Point mutations in a minibinder designed against Vampirovibrio RsmD

The target was the 16S rRNA (guanine(966)-N(2))-methyltransferase RsmD from Vampirovibrio. The site was a patch of strand residues with neighbouring helices and loops, offering nonpolar side chains, accessible backbone groups and several basic residues. The binder was a helical miniprotein of 68 residues.

Target sequence: MIRVSSGKYRGRSVDSPPRSKQIRPTTSLMRESLFNKFQMQLPGCRFLDLFAGSGIMSLEALSRGAAFVLAIEMDTDQCRVIRKNFAHIGLTEAEVKVVPCDAQGLMKKQCRQEPFDFVFMDPPYGFKALPELVTLCYNNGWLKPGGVIIVEHGTRDPELVGFTRKLYGDTAISIKAFETGTSHDA

Starting binder sequence: MTEEEKLEKEALQLLIALGTIGFDAMTDKSKDRAIEMFESGVLKKMGMSKSAAKQLKKDAKKWKKEKQ

Modelled complex:
């Protein structure tokens, strides 16, 4: 069971995915630290959760005032778990939608909807295409000008160029804020 | 928008419905349209997961039988 760290849903819980590791106290502190960093930018934002898993990062964003979350999850059984948990909490389709897609496959397409203020990536172990995924999100219009990409990855994974990295035990959080308006050349 | 761009937007909306409310909760029209777009390969091109494709195959078979 995974609990929301702060905000309007603080203390609410979601079921862990089958065979997932238990949530450790350090992971909860990591979520709290990360979302506190953006507390002035989260209210009213659009948040893209590319590897939703349990849905906890989606729920943290909503708890901190995100207006909308798009949650990408490739496993349909896990999509069903996410739907159940969001409904139990009282979230509606106006606040969160779930897409049963491969994140890389979806990001290869041009974004045909309003882009996102935040894109979060917590890929499964062994995922090798993080630099490519970041490039796809930016080039295909999934990220707003001035938007932020946040990546959770292993401390032994290669550093992401242009990202600022912070370590939490054996987990790294890499963050890049992209240029506002000044990307008119691109 | 081009016709291809309109099709991709519609495909994403149907994928969202599949993930958000599930096939059984979709309208009959949306069920038929999702199956049509799946059989044409459009949903797969849009990034539909293998897990979702397997599930829609099962749902489509059941739905087509119910309509007969």

All structures, and the effect of each mutation on binding, were computed rather than measured. In the starting model, binder helix 1 ran from target R112 and K109, past P100 and K97, to R83 and E93. Helix 3, helix 4 and the loop between them formed the rest of the interface. Each mutant was made from, and compared with, the best design so far, here called the baseline.

G19P, in helix 1, was predicted to loosen the binder's hold greatly. The backbone of G19 had formed a hydrogen bond with target R83, whereas the mutant could not be placed reliably on the target. Proline lacks an amide hydrogen and tends to kink helices, so it probably distorted this segment.

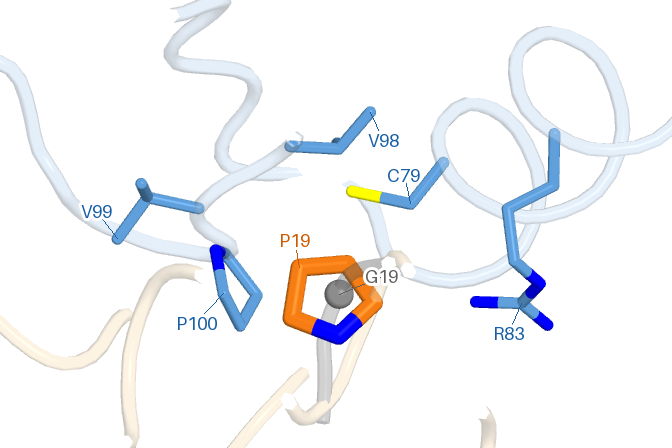
G19P laid onto the baseline pose near target R83, V98 and P100, with the old residue gray, the new one orange and target residues blue. Only one of the repeated predictions is pictured each time, with dashes for its possible hydrogen bonds; the text counts only contacts that most of the models share.

After I16K, also in helix 1, the binder showed a large loss in predicted affinity. I16 had rested against target K97, and no dependable binding mode emerged with lysine. A positive charge beside K97 would be unfavorable, although losing isoleucine's shape may have been enough.

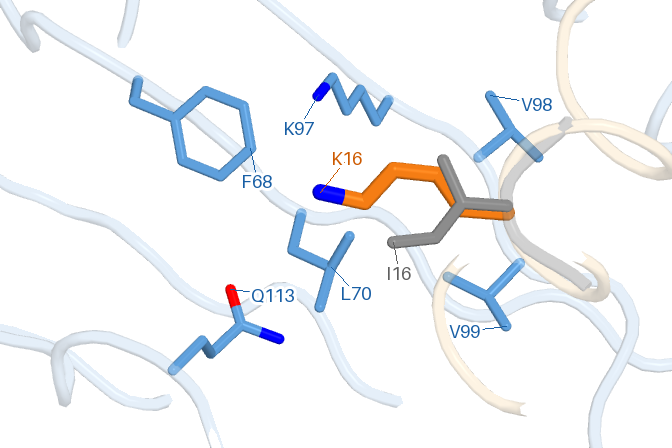
I16K overlaid on the baseline pose, with target L70, K97 and V99.

The I16M mutant, set against the baseline, was modelled as a much weaker binder. Methionine kept the position facing target K97 nonpolar, yet the binder's placement again became uncertain. Together with I16K, this suggested a need for isoleucine's compact, branched shape as well as its hydrophobicity.

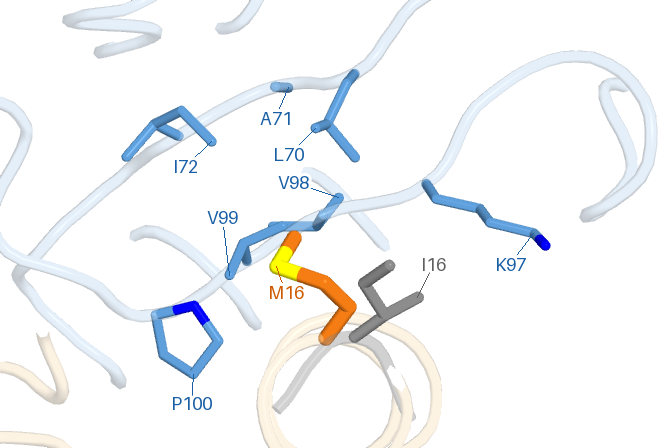
I16M overlaid on the baseline pose, with target L70, I72, K97 and V99.

M46G, in helix 3, loosened the predicted hold. M46 had packed against target K109, while glycine only grazed C101, G105, L106 and K109. Binder L15 also lost its packing with target P100, so removing the side chain may have unsettled the neighbouring interface too.

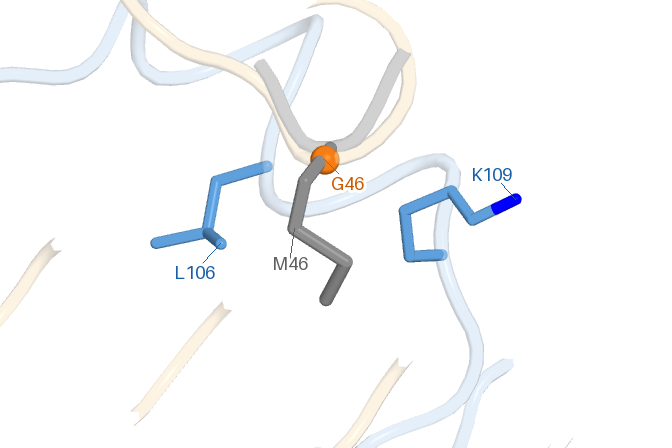
M46G beside target L106 and K109.

After L18Y, in helix 1, computed affinity fell sharply. Both leucine and tyrosine made only marginal contact with target R83 and P100, but binder L15 no longer packed against target C101. The larger ring may have shifted the helix, although its own contacts did not explain so large a loss.

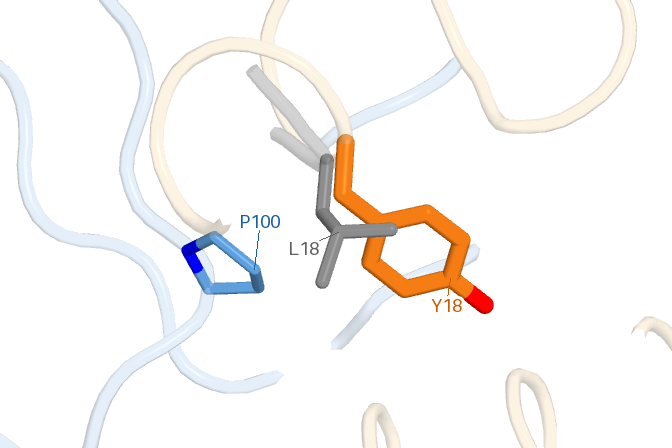
L18Y beside target P100.

The L15Q mutant was predicted to bind far more weakly than the baseline. From helix 1, L15 had covered target P100 and C101, and with glutamine the complex was poorly defined. Burying a polar amide against these nonpolar residues would probably cost hydration with little in return.

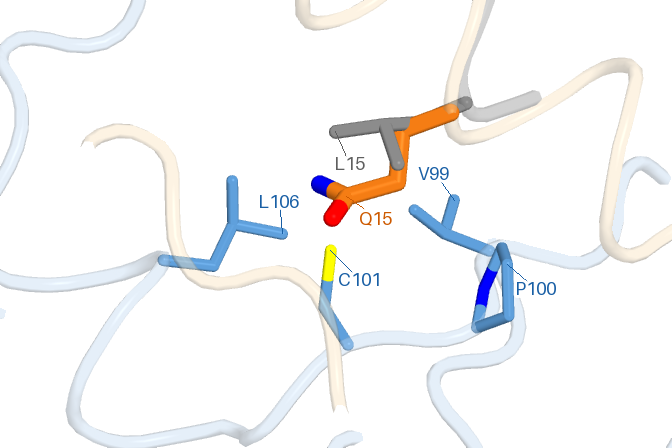
L15Q superimposed on the baseline pose, with target V99, P100, C101 and L106.

I21L, in helix 1, tightened the modelled hold. I21 had packed against target E93, whereas leucine only brushed E93 and R83, so direct contacts did not account for the gain. Leucine favors helices more than isoleucine does and may have steadied this segment. The mutation was carried forward in the new baseline.

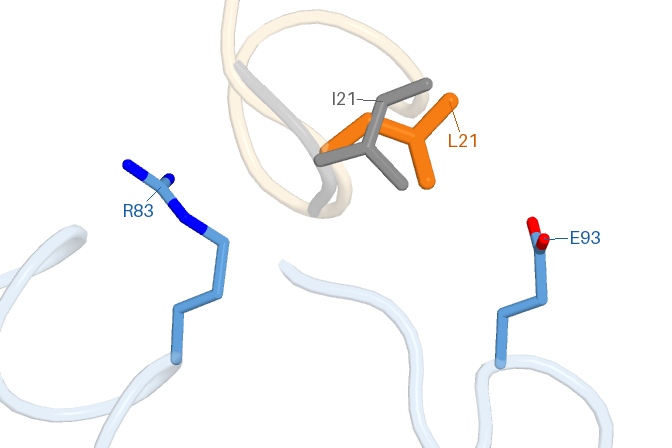
I21L beside target R83 and E93.

After E8D, in helix 1, predicted affinity was about level with the baseline, and the mutation was not retained. In the I21L baseline, E8 formed salt bridges with target K109 and R112; the shorter aspartate reached only K109. Pairing with K109 therefore appeared sufficient at this position.

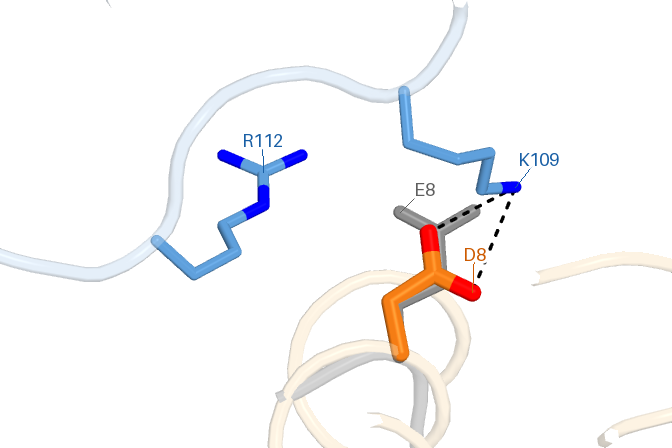
E8D beside target K109 and R112.

The M46Y mutant was computed to be a much weaker binder. Where methionine had lain against target K109, tyrosine left the binder without a well-defined position. A rigid ring may have fitted poorly in a space that suited a flexible chain.

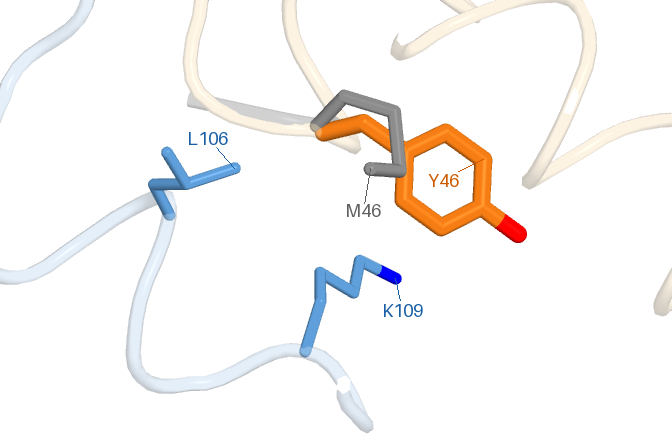
M46Y overlaid on the baseline pose, with target L106 and K109.

E8Y made the predicted hold far looser. It removed the carboxylate that paired with target K109 and R112, and no trustworthy arrangement of the complex was obtained. Since aspartate had been tolerated, the lost negative charge was a likely cause, perhaps compounded by aromatic bulk.

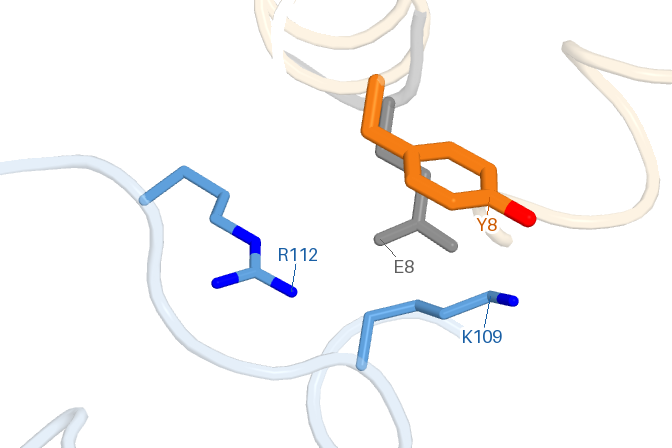
E8Y superimposed on the baseline pose, with target K109 and R112.

After I16M, now made in the I21L background, the binder again showed a large loss in predicted affinity. In this baseline I16 packed against target L70 as well as K97, while the mutant could not be positioned with confidence. The repeat supported a shape preference at these target strands.

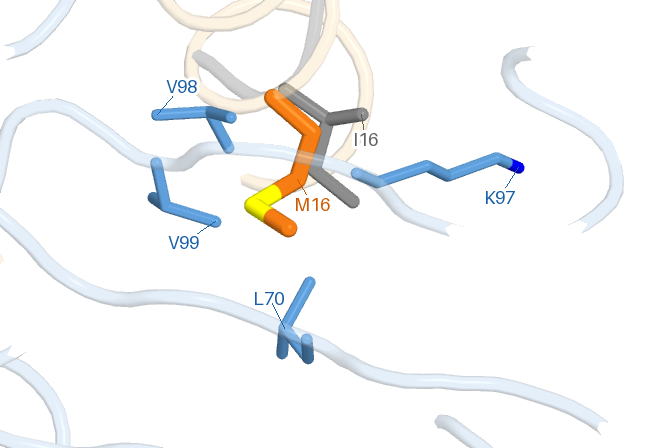
I16M laid onto the I21L baseline pose, with target L70, K97, V98 and V99.

The K9V mutant, altered in helix 1, was modelled as a roughly equivalent binder and was not kept. K9 had scarcely reached target R112, whereas valine packed against it. Neither that contact nor the removal of a like charge near R112 brought an evident benefit.

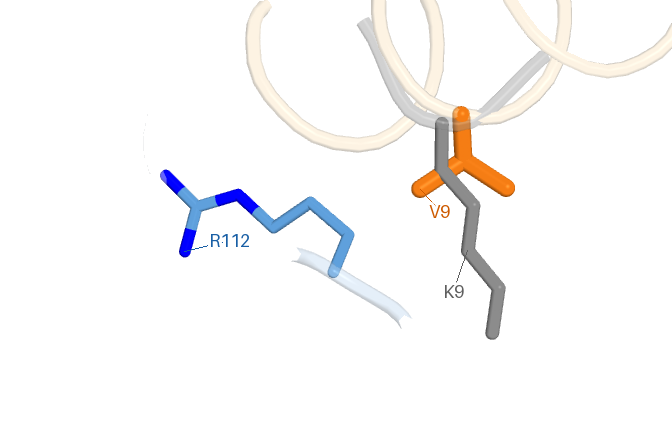
K9V beside target R112.

M46H greatly loosened the computed hold. The packing of methionine against target K109 gave way to an uncertain binding mode. With glycine, tyrosine and histidine all disfavored, the position seemed to need a flexible, nonpolar chain able to lie along the lysine's aliphatic stem.

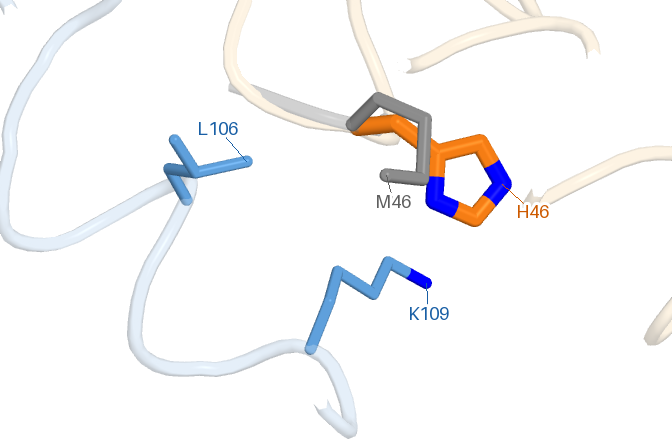
M46H overlaid on the baseline pose, with target L106 and K109.

After A17E, in helix 1, the binder gained predicted affinity over the baseline. Neither alanine nor glutamate made a persistent contact with the target, so the contacts offered no explanation. The added negative charge might have complemented the site's basic residues at a distance, or stabilized the binder itself. A17E joined I21L in the baseline.

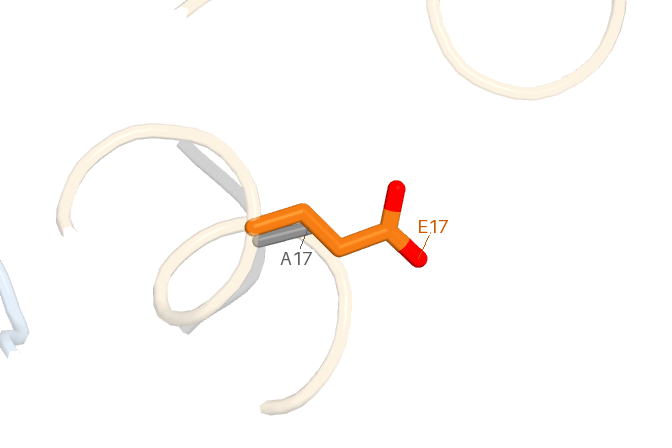
A17E, with no target residue near enough to be drawn.

The G47S mutant, altered in the loop after helix 3, was predicted to bind about as well as the baseline and was not adopted. Serine preserved the main-chain hydrogen bond with target D102. It also packed against target G105 and L106 and hydrogen-bonded to their backbone, while binder L12 gained packing with L106. The cost of burying a hydroxyl or restricting the loop may have offset these additions.

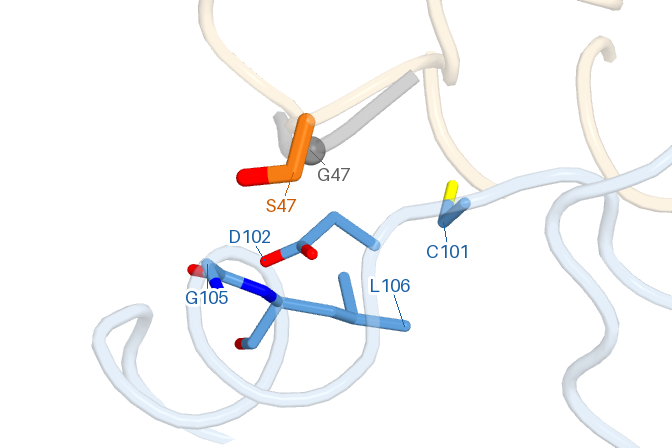
G47S beside target C101, D102, G105 and L106.

A52L, in helix 4, left the modelled hold much looser. Alanine had sat against target P100. Leucine contacted both P100 and T76, but binder L15 lost its own packing with P100. The larger side chain probably acted as a wedge, gaining contact at the expense of helix 1.

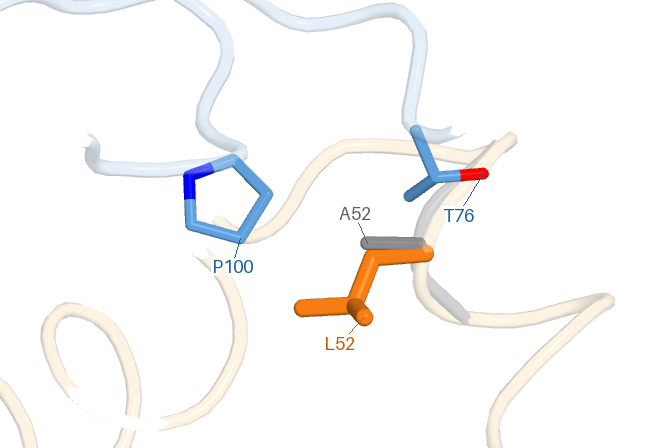
A52L beside target T76 and P100.

After G47V, predicted affinity dropped far below that of the baseline. Glycine had bonded backbone to backbone with target D102, and the valine mutant had no reliable placement. Because serine was tolerated, the likely problem was valine's branched bulk, which could crowd the target or strain the loop.

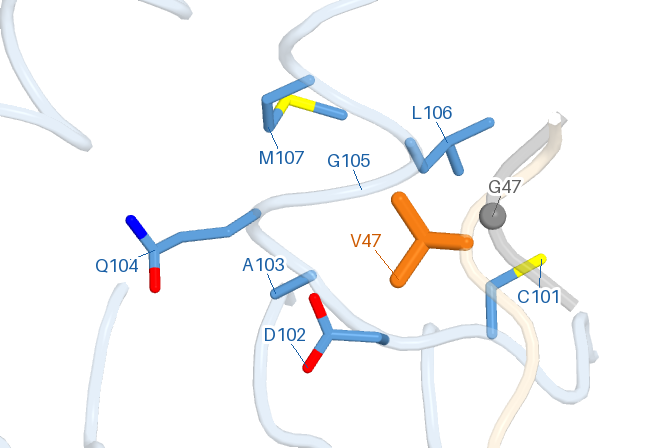
G47V superimposed on the baseline pose, with target D102, G105 and L106.

The S49P mutant, altered in the same loop, was expected to be a far weaker binder. S49 had packed against target M74 and C101, hydrogen-bonded to the backbone of M74 and P100, and bonded to P100 through its own main chain. With proline, no convincing complex was modelled. Lacking both the hydroxyl and the amide hydrogen, proline presumably could not sustain this network.

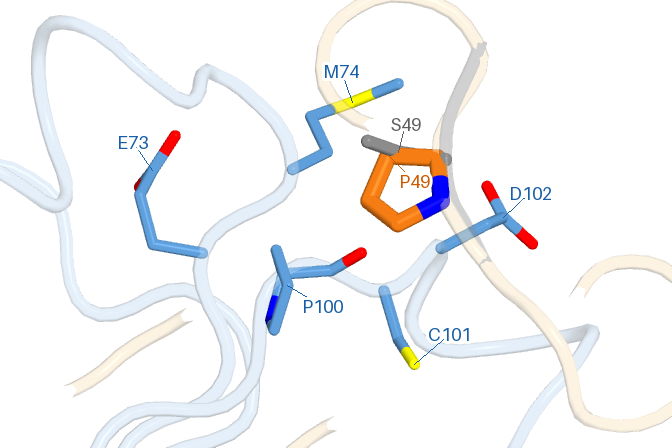
S49P overlaid on the baseline pose, with target M74, P100 and C101.

The best design overall was A17E+I21L, which was predicted to bind far better than the starting design and had a confidently modelled interface. In that model, binder L21 packed against target E93. Relative to the start, binder E8 also reached target R112, I16 also reached target L70, and T20 added a main-chain hydrogen bond with target V98. Packing of T20 against target K97 and of binder Q55 against target T76 was no longer evident.

Final binder sequence: MTEEEKLEKEALQLLIELGTLGFDAMTDKSKDRAIEMFESGVLKKMGMSKSAAKQLKKDAKKWKKEKQ

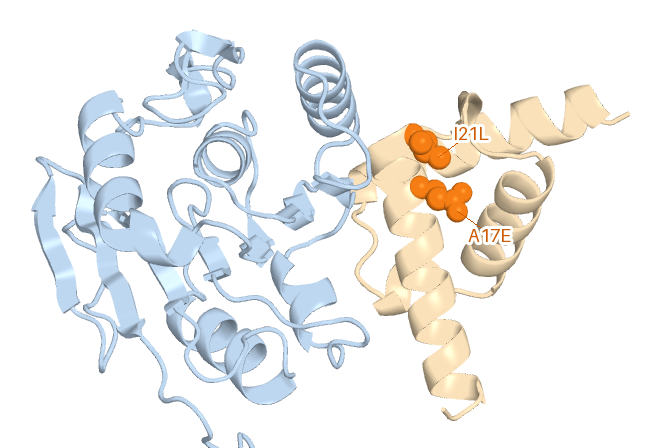
The final complex, with the target pale blue, the binder pale orange and the side chains changed by A17E+I21L as orange spheres.

Overall, the predictions favored a binder with closely fitted nonpolar side chains: L15 on target P100 and C101, branched I16 on target L70 and K97, and flexible M46 along target K109. They also favored an acid at binder position 8, either glutamate or aspartate, facing K109. Small residues suited the closest approaches, with glycine or serine at 47 beside target D102, serine at 49 against the backbone of target M74 and P100, alanine at 52 over P100, and glycine at 19 beside target R83. Binder E5, T20 and S51 supplied further polar contacts but were not varied.

The predicted gains came from leucine at 21 and glutamate at 17, apparently indirectly, whereas extra contacts alone did not help. The predictions disfavored proline at 19 or 49, glutamine at 15, lysine or methionine at 16, aromatic rings at 8, 18 or 46, removal of the side chain at 46, and branched bulk at 47 or 52.